A methionine on one of the target's helices lies amid the binding site, with a glutamate and an aspartate a turn away. The target is a HEPN domain-containing protein from the Microgenomates group, possibly a single domain of it, and the binder is a nanobody. All structures and outcomes here are computed, and none has been checked by experiment.

Target sequence: MNTYISLSSLAMDLDRVSLGLYRKSYKMADRFTQEALKRKKEIDTRKVKPYVAKLLDDMERSLQSRDYVRKAEDALMYSTLFQNAALKSK

Starting nanobody: EVQLVESGGGLVQAGESLRLSCAASGSTLSNRAVGWYRQPPGKQREGVAAIMTSGLIVYAESVKGRFAISKANAKNTVYLQMNSLRPEDTAVYYCKVIKGSRHYWGQGTQVTVSS

Computed backbone of the complex, before any changes:
């Protein structure tokens, strides 16, 4: 899997998690949470900077939160961080 | 409406320190995700440091050990302490806050590090 595509797709999944939680569309939020976790598993951590590998683990833990406001806001921050990392990987 | 004003940028010599400040208005920073980003000349914007809503702090590898992000909730301000500055740290630095489903960015402050 191309690292740019993987990180960009993850960023989009997390943006949708945030939007779903904010709008209380929990079926949508759950679906994109699962897509984000699947995407994380597909990323070869040997092909990303250690900083990005740490972000992936931290993001996964954040998606386990039951505080939906915090989860939505953190997801949006991780989305930005991963999109910026994707652009640097081009 | 959240507004962010960065300050503290300037011209310094390699090895020196700067502290950037980002004053927020229109919302409290308590329990918000906040971060610092930078855009070096001719390059893409990159993440520098962030504090997540949980209090978890993350740093880009290139700044870990030299920069420290902090948040003073009583002053509604985010700081970036930048030590041991290098010419490659030259960039416009932006503060960012997440509230709800929105990204709020400051206008940026220029940091220039000469050798």
């Amino acid at each position: 899997m191309n690292t740019y595509i993987s990180l960009s797709s993850l960023a989009m999944d997390l943006d949708r998690v945030s939007l779903g939680l904010y709008r209380k569309s929990y079926k949508m939020a759950d679906r994109f949470t699962q897509e984000a976790l699947k995407r994380k598993k597909e990323i070869d951590t040997r092909k990303v900077k250690p900083y990005v590998a740490k972000l992936l683990d931290d993001m996964e833990r954040s998606l386990q939160s039951r505080d939906y406001v915090r989860k939505a806001e953190d997801a949006l921050m991780y989305s930005t961080l991963f999109q910026n990392a994707a652009l640097k990987s081009k | 409406e959240v507004q962010l004003v960065e300050s503290g940028g300037g011209l310094v010599q390699a090895g020196e320190s700067l502290r950037l400040s980002c004053a927020a208005s229109g919302s409290t920073l308590s329990n918000r995700a906040v971060g610092w980003y930078r855009q070096p000349p001719g390059k893409q914007r990159e993440g520098v440091a962030a504090i997540m809503t949980s209090g978890l702090i993350v740093y880009a590898e290139s700044v870990k050990g030299r920069f420290a992000i902090s948040k003073a909730n009583a002053k509604n301000t985010v700081y970036l302490q930048m030590n041991s500055l290098r010419p490659e740290d030259t960039a416009v630095y932006y503060c960012k806050v997440i509230k709800g489903s929105r990204h709020y960015w400051g206008q940026g402050t220029q940091v220039t590090v000469s050798s």

Numbering runs sequentially along each chain, without an antibody scheme. Mutations are always in the binder, and the residues they contact are the target's. Each round builds on the current lead, initially the starting nanobody.

In CDR2, Met52 rests against Asp74, Met77 and Tyr78, while Thr53 touches Arg70 and hydrogen-bonds to Asp74. What does Met52→Ile/Thr53→Tyr do?

Result: The pair is predicted to be highly damaging, and no reliable complex emerges. Tyrosine may be too bulky to replace threonine's short polar link, though either mutation could be responsible.

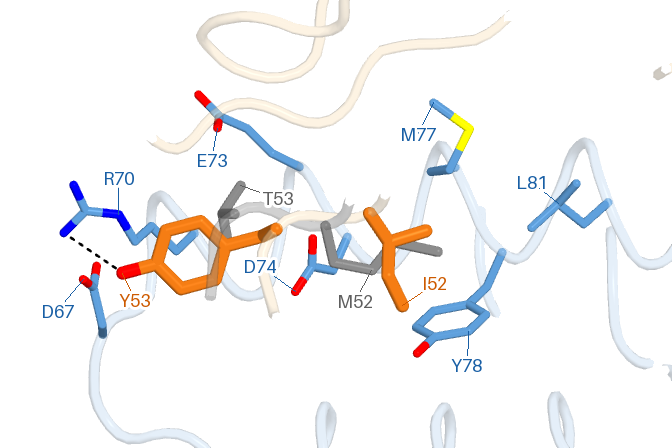
Met52→Ile/Thr53→Tyr near target Arg70, Asp74, Met77 and Tyr78, with old side chains gray, new ones orange and target residues blue. The close-ups each come from a single predicted structure, whose polar contacts are dashed; the discussion ignores those that don't recur across predictions.

Arg32 forms a salt bridge with Glu73, and Ile98 lies against Glu73, Leu76 and Met77. Together with the Met52 contacts, how do these respond to Arg32→Tyr/Met52→Val/Ile98→Leu?

Result: Expected affinity drops sharply, with no dependable placement of the binder. Tyrosine cannot keep the charge pairing, and valine probably lacks methionine's reach.

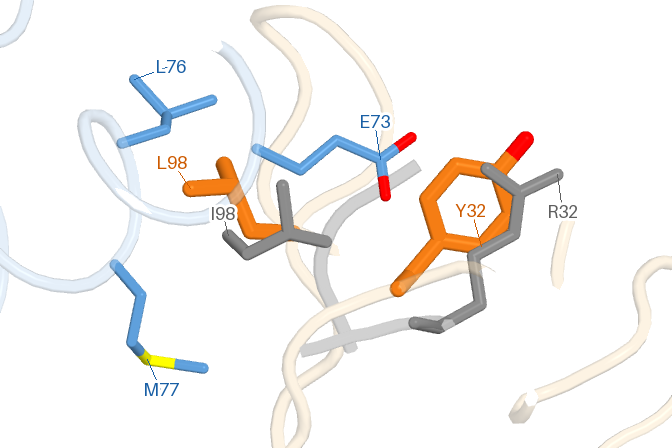
Arg32→Tyr and Ile98→Leu near target Glu73, Leu76 and Met77, overlaid on the earlier design's pose.

Near Ile98 and its partly hydrophobic patch, the backbone of Gly100 hydrogen-bonds to Glu73. How does Ile98→Lys/Gly100→His fare?

Result: It is predicted to be very damaging, and the binding arrangement is uncertain. Lysine's charge may sit poorly beside Leu76 and Met77.

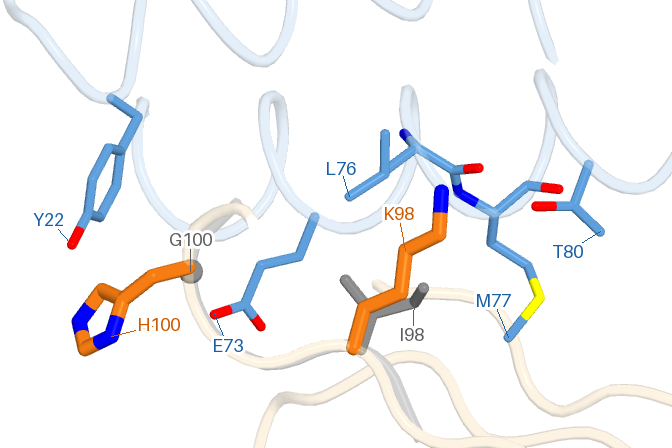
Ile98→Lys/Gly100→His near target Tyr22, Glu73, Leu76 and Met77, overlaid on the earlier design's pose.

Thr53 bonds to Asp74, whereas Arg102 only grazes Leu76. What follows from Thr53→Ile/Arg102→Lys?

Result: These mutations are expected to reduce affinity greatly and yield no trustworthy complex. Isoleucine keeps threonine's branching but lacks its hydroxyl, the likelier problem.

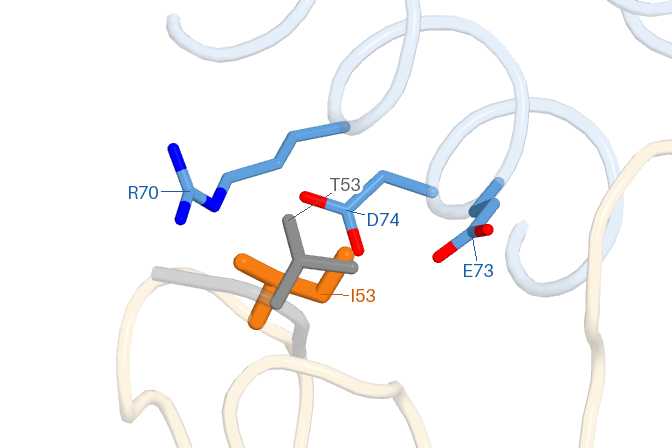
Thr53→Ile near target Arg70, Glu73 and Asp74.

His103 leans on Leu76, and Thr53 engages Arg70 and Asp74. What about Thr53→Leu/His103→Gly?

Result: Predicted affinity falls steeply. Leu53 touches Arg70 and Glu73 and keeps the backbone bond to Asp74, but the side-chain bond disappears. Gly103 has no lasting contact, and binder Asn31 releases Arg70. A new backbone bond from Ser54 to Asp74 apparently cannot compensate.

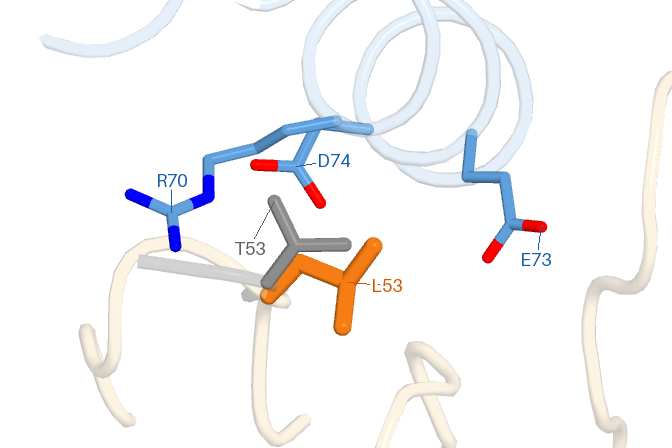
Thr53→Leu near target Arg70, Glu73 and Asp74.

Val34 brushes Met77, while Met52 spans Asp74, Met77 and Tyr78. How does Val34→Ile/Met52→Val compare?

Result: It is predicted to be strongly damaging, leaving the binder without a credible position. Short, branched replacements for Met52 may cover this surface poorly, although none is tested alone.

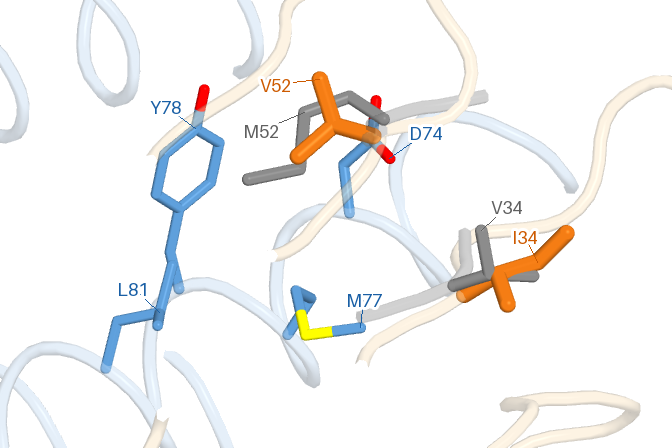
Val34→Ile/Met52→Val near target Asp74, Met77, Tyr78 and Leu81.

Ile98 and His103 both contact Leu76. What happens with Ile98→Tyr/His103→Tyr?

Result: The pair is expected to reduce affinity severely. No reliable complex is available to explain why, but the larger rings may crowd the helix.

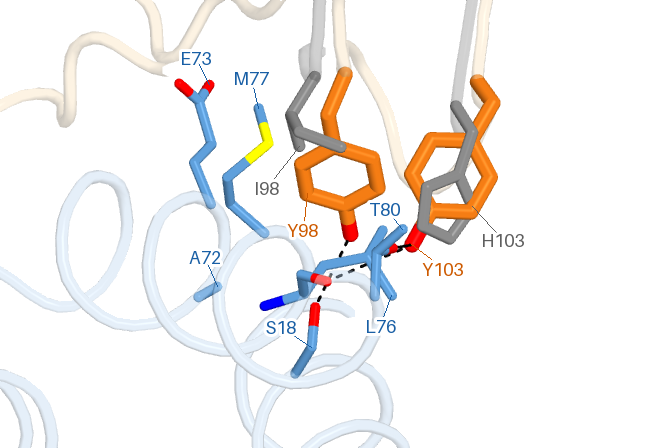
Ile98→Tyr/His103→Tyr near target Glu73, Leu76, Met77 and Thr80.

Gly35 skims Met77, and Gly100 bonds to Glu73 through its backbone. What is the effect of Gly35→Ser/Gly100→Ser?

Result: Despite its small size, the change is predicted to be highly damaging. Neither serine holds a steady contact, and binder Tyr37 loses Met77. A subtle rearrangement may be responsible.

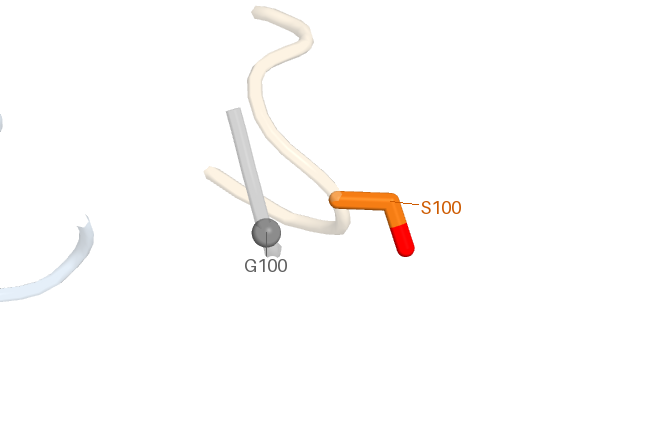
Gly100→Ser, with the old binder overlaid on the new pose and no target residue near enough to draw.

Val58 meets Leu55, Ser101 meets Tyr22, and His103 meets Leu76. Where does Val58→Ile/Ser101→Gly/His103→Asn leave the design?

Result: It is predicted to be tolerated, about level with the current lead, which stays. Ile58 adds Tyr78, Asn103 keeps Leu76, and Gly101 only brushes Tyr22 and Leu76. Binder Ala33 and Thr53 gain contact with Glu73, while Asn31 and Gly100 lose their hydrogen bonds. Gains and losses seem to cancel.

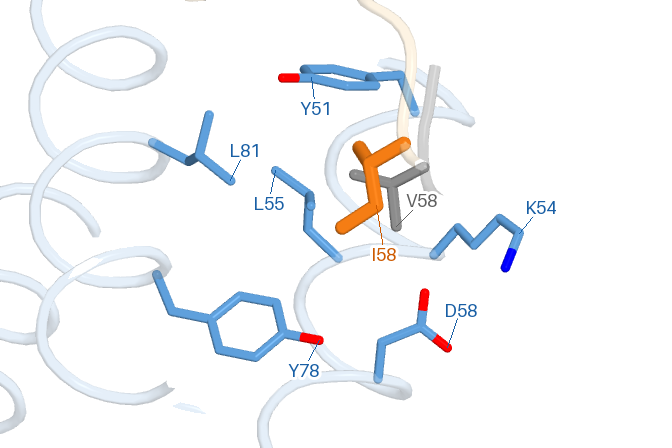
Val58→Ile near target Leu55, Tyr78 and Leu81.

Lys96 lies against Met77 and hydrogen-bonds to Thr80, Val34 grazes Met77, and Gly100 bonds to Glu73. What comes of Val34→Phe/Lys96→Arg/Gly100→Arg?

Result: Expected affinity is far lower, and the binder's placement is unresolved. Added bulk near Met77 is a possible cause.

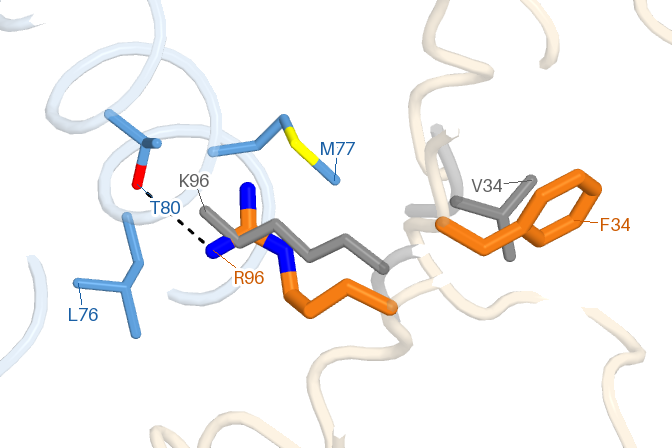
Val34→Phe/Lys96→Arg near target Leu76, Met77 and Thr80.

Ser54 lightly touches Asp74, and Ser101 rests on Tyr22. How does Ser54→Thr/Ser101→Arg perform?

Result: The pair is expected to enhance affinity and becomes the current lead. Arg101 forms a salt bridge with Asp15, hydrogen-bonds to its backbone and to Ser18, and lies along Leu19, Tyr22 and Leu76. Thr54 still only grazes Asp74, so arginine's reach to another helix probably explains the gain.

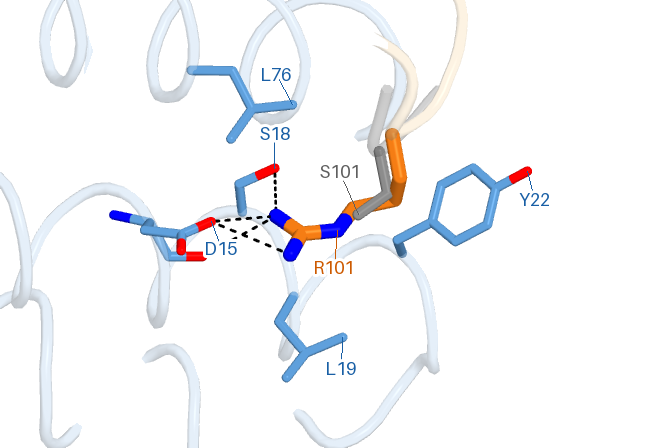
Ser101→Arg near target Asp15, Ser18, Leu19, Tyr22 and Leu76.

Arg101 now reaches Asp15 and its neighbors, while Val58 touches Leu55. What does Val58→Ile/Arg101→Gly bring?

Result: It is predicted to be very damaging. Ile58 again adds Tyr78, but Gly101 loses the polar network, and Gly100 loses its bond to Glu73. Both substitutions appeared in the tolerated round, suggesting that the cost lies in giving up arginine's contacts.

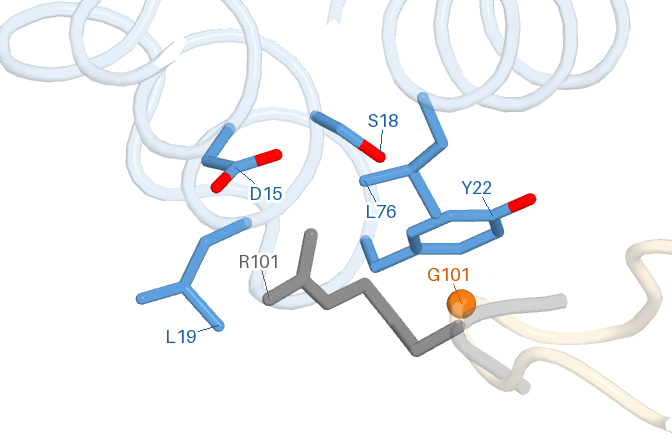
Arg101→Gly near target Asp15, Ser18, Leu19, Tyr22 and Leu76.

Ala33 sits against Met77, and Arg101 pairs with Asp15. How does Ala33→Met/Arg101→Asp turn out?

Result: The mutations are expected to reduce affinity substantially. Met33 touches Asp74, Met77 and Tyr78, but the binder shifts, with Tyr37 losing Met77 and Thr80 and Asn31 losing its bond to Arg70. Asp101 retains only Tyr22. Repulsion from Asp15 and crowding at position 33 may both contribute.

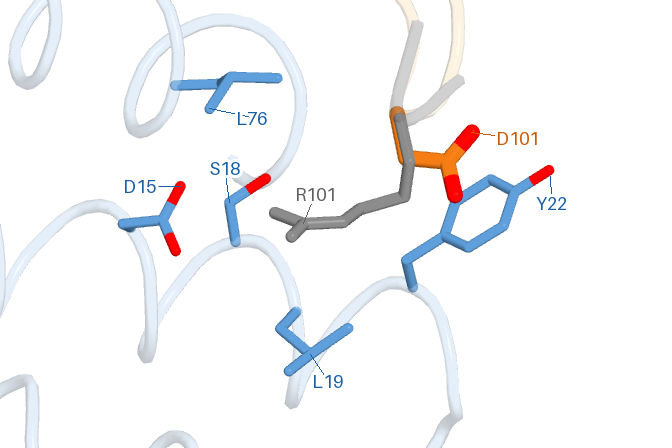
Arg101→Asp near target Asp15, Ser18, Leu19, Tyr22 and Leu76.

Lys96 contacts Met77 and bonds to Thr80, while Arg101 holds its salt bridge to Asp15. What of Lys96→Met/Arg101→His?

Result: This is predicted to be advantageous and becomes the current lead. His101 hydrogen-bonds to Asp15's side chain and backbone while touching Ser18, Leu19, Tyr22 and Leu76, so a salt bridge seems unnecessary. Met96 nestles against Met77 and Thr80, and binder His103 takes over hydrogen bonding to Thr80. An uncharged chain may better suit Met77.

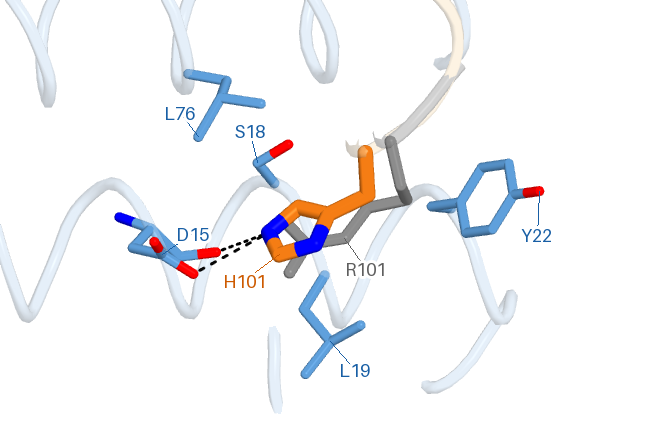
Arg101→His near target Asp15, Ser18, Leu19, Tyr22 and Leu76.

Ala33 touches Met77, Ile98 covers Glu73, Leu76 and Met77, and Gly100 bonds to Glu73. What follows from Ala33→Pro/Ile98→Thr/Gly100→Met?

Result: The combination is expected to enhance affinity and becomes the current lead. Thr98 hydrogen-bonds to Glu73's side chain and backbone while keeping Leu76 and Met77, plausibly because it offers both a hydroxyl and a methyl. Pro33 adds Glu73. Met100 keeps the backbone bond to Glu73, adds one to Tyr22 and leans on that residue. Binder Thr54 now bonds to Asp58 and touches Ser62. No single mutation can be credited.

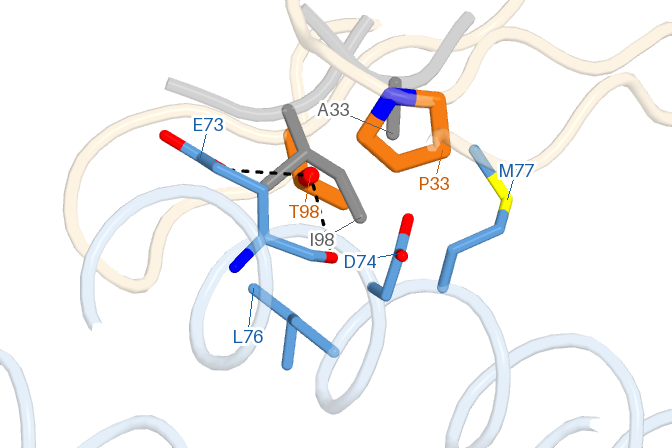
Ala33→Pro and Ile98→Thr near target Glu73, Asp74, Leu76 and Met77.

Gly35 skims Met77, and Leu56 rests on Leu55 and Asp58. How does Gly35→Ser/Leu56→Ile fare?

Result: It is predicted to be strongly damaging. Ser35 presses against Met77, Ile56 loses Leu55, and Thr54 loses Asp58 and Ser62. Isoleucine's branching may unsettle CDR2, though Gly35→Ser is also suspect, having accompanied an earlier decline.

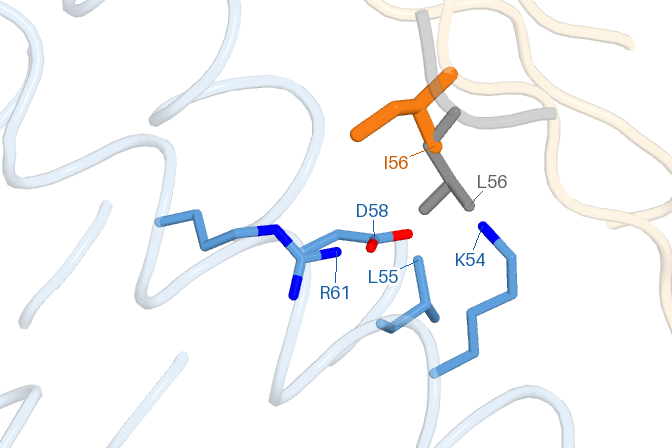
Leu56→Ile near target Lys54, Leu55, Asp58 and Arg61.

The best design overall carries Ala33→Pro/Ser54→Thr/Lys96→Met/Ile98→Thr/Gly100→Met/Ser101→His. Its interface is modelled with confidence, and its predicted binding is far better than at the start.

Final nanobody: EVQLVESGGGLVQAGESLRLSCAASGSTLSNRPVGWYRQPPGKQREGVAAIMTTGLIVYAESVKGRFAISKANAKNTVYLQMNSLRPEDTAVYYCMVTKMHRHYWGQGTQVTVSS

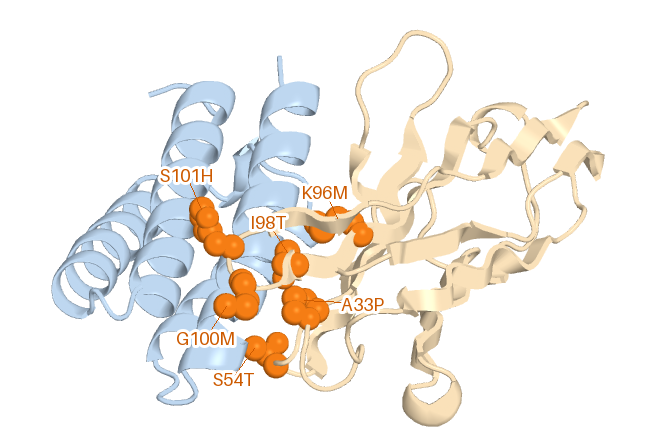
The final complex, with the target pale blue, the binder pale orange and side chains differing from the start as orange spheres.

The predictions favor a largely nonpolar cover over the target's Met77, supplied by binder Pro33, Tyr37, Met52 and Met96. Around it they favor polar partners for the target's acids: Arg32 and Thr98 for Glu73, Thr53 for Asp74, and Thr54 for Asp58. Position 101 does best with a hydrogen-bond donor long enough to reach Asp15, such as histidine or arginine. At the edges, binder Met100 meets Tyr22, Leu56 and Val58 meet Leu55, and Glu46 pairs with Lys88.

Because mutations always come in groups, the cautions are inferences. The predictions disfavor short, branched side chains at 52, loss of the hydroxyl at 53, large or charged residues at 98, serine at 35, and glycine or aspartate in place of a donor that reaches Asp15 from 101.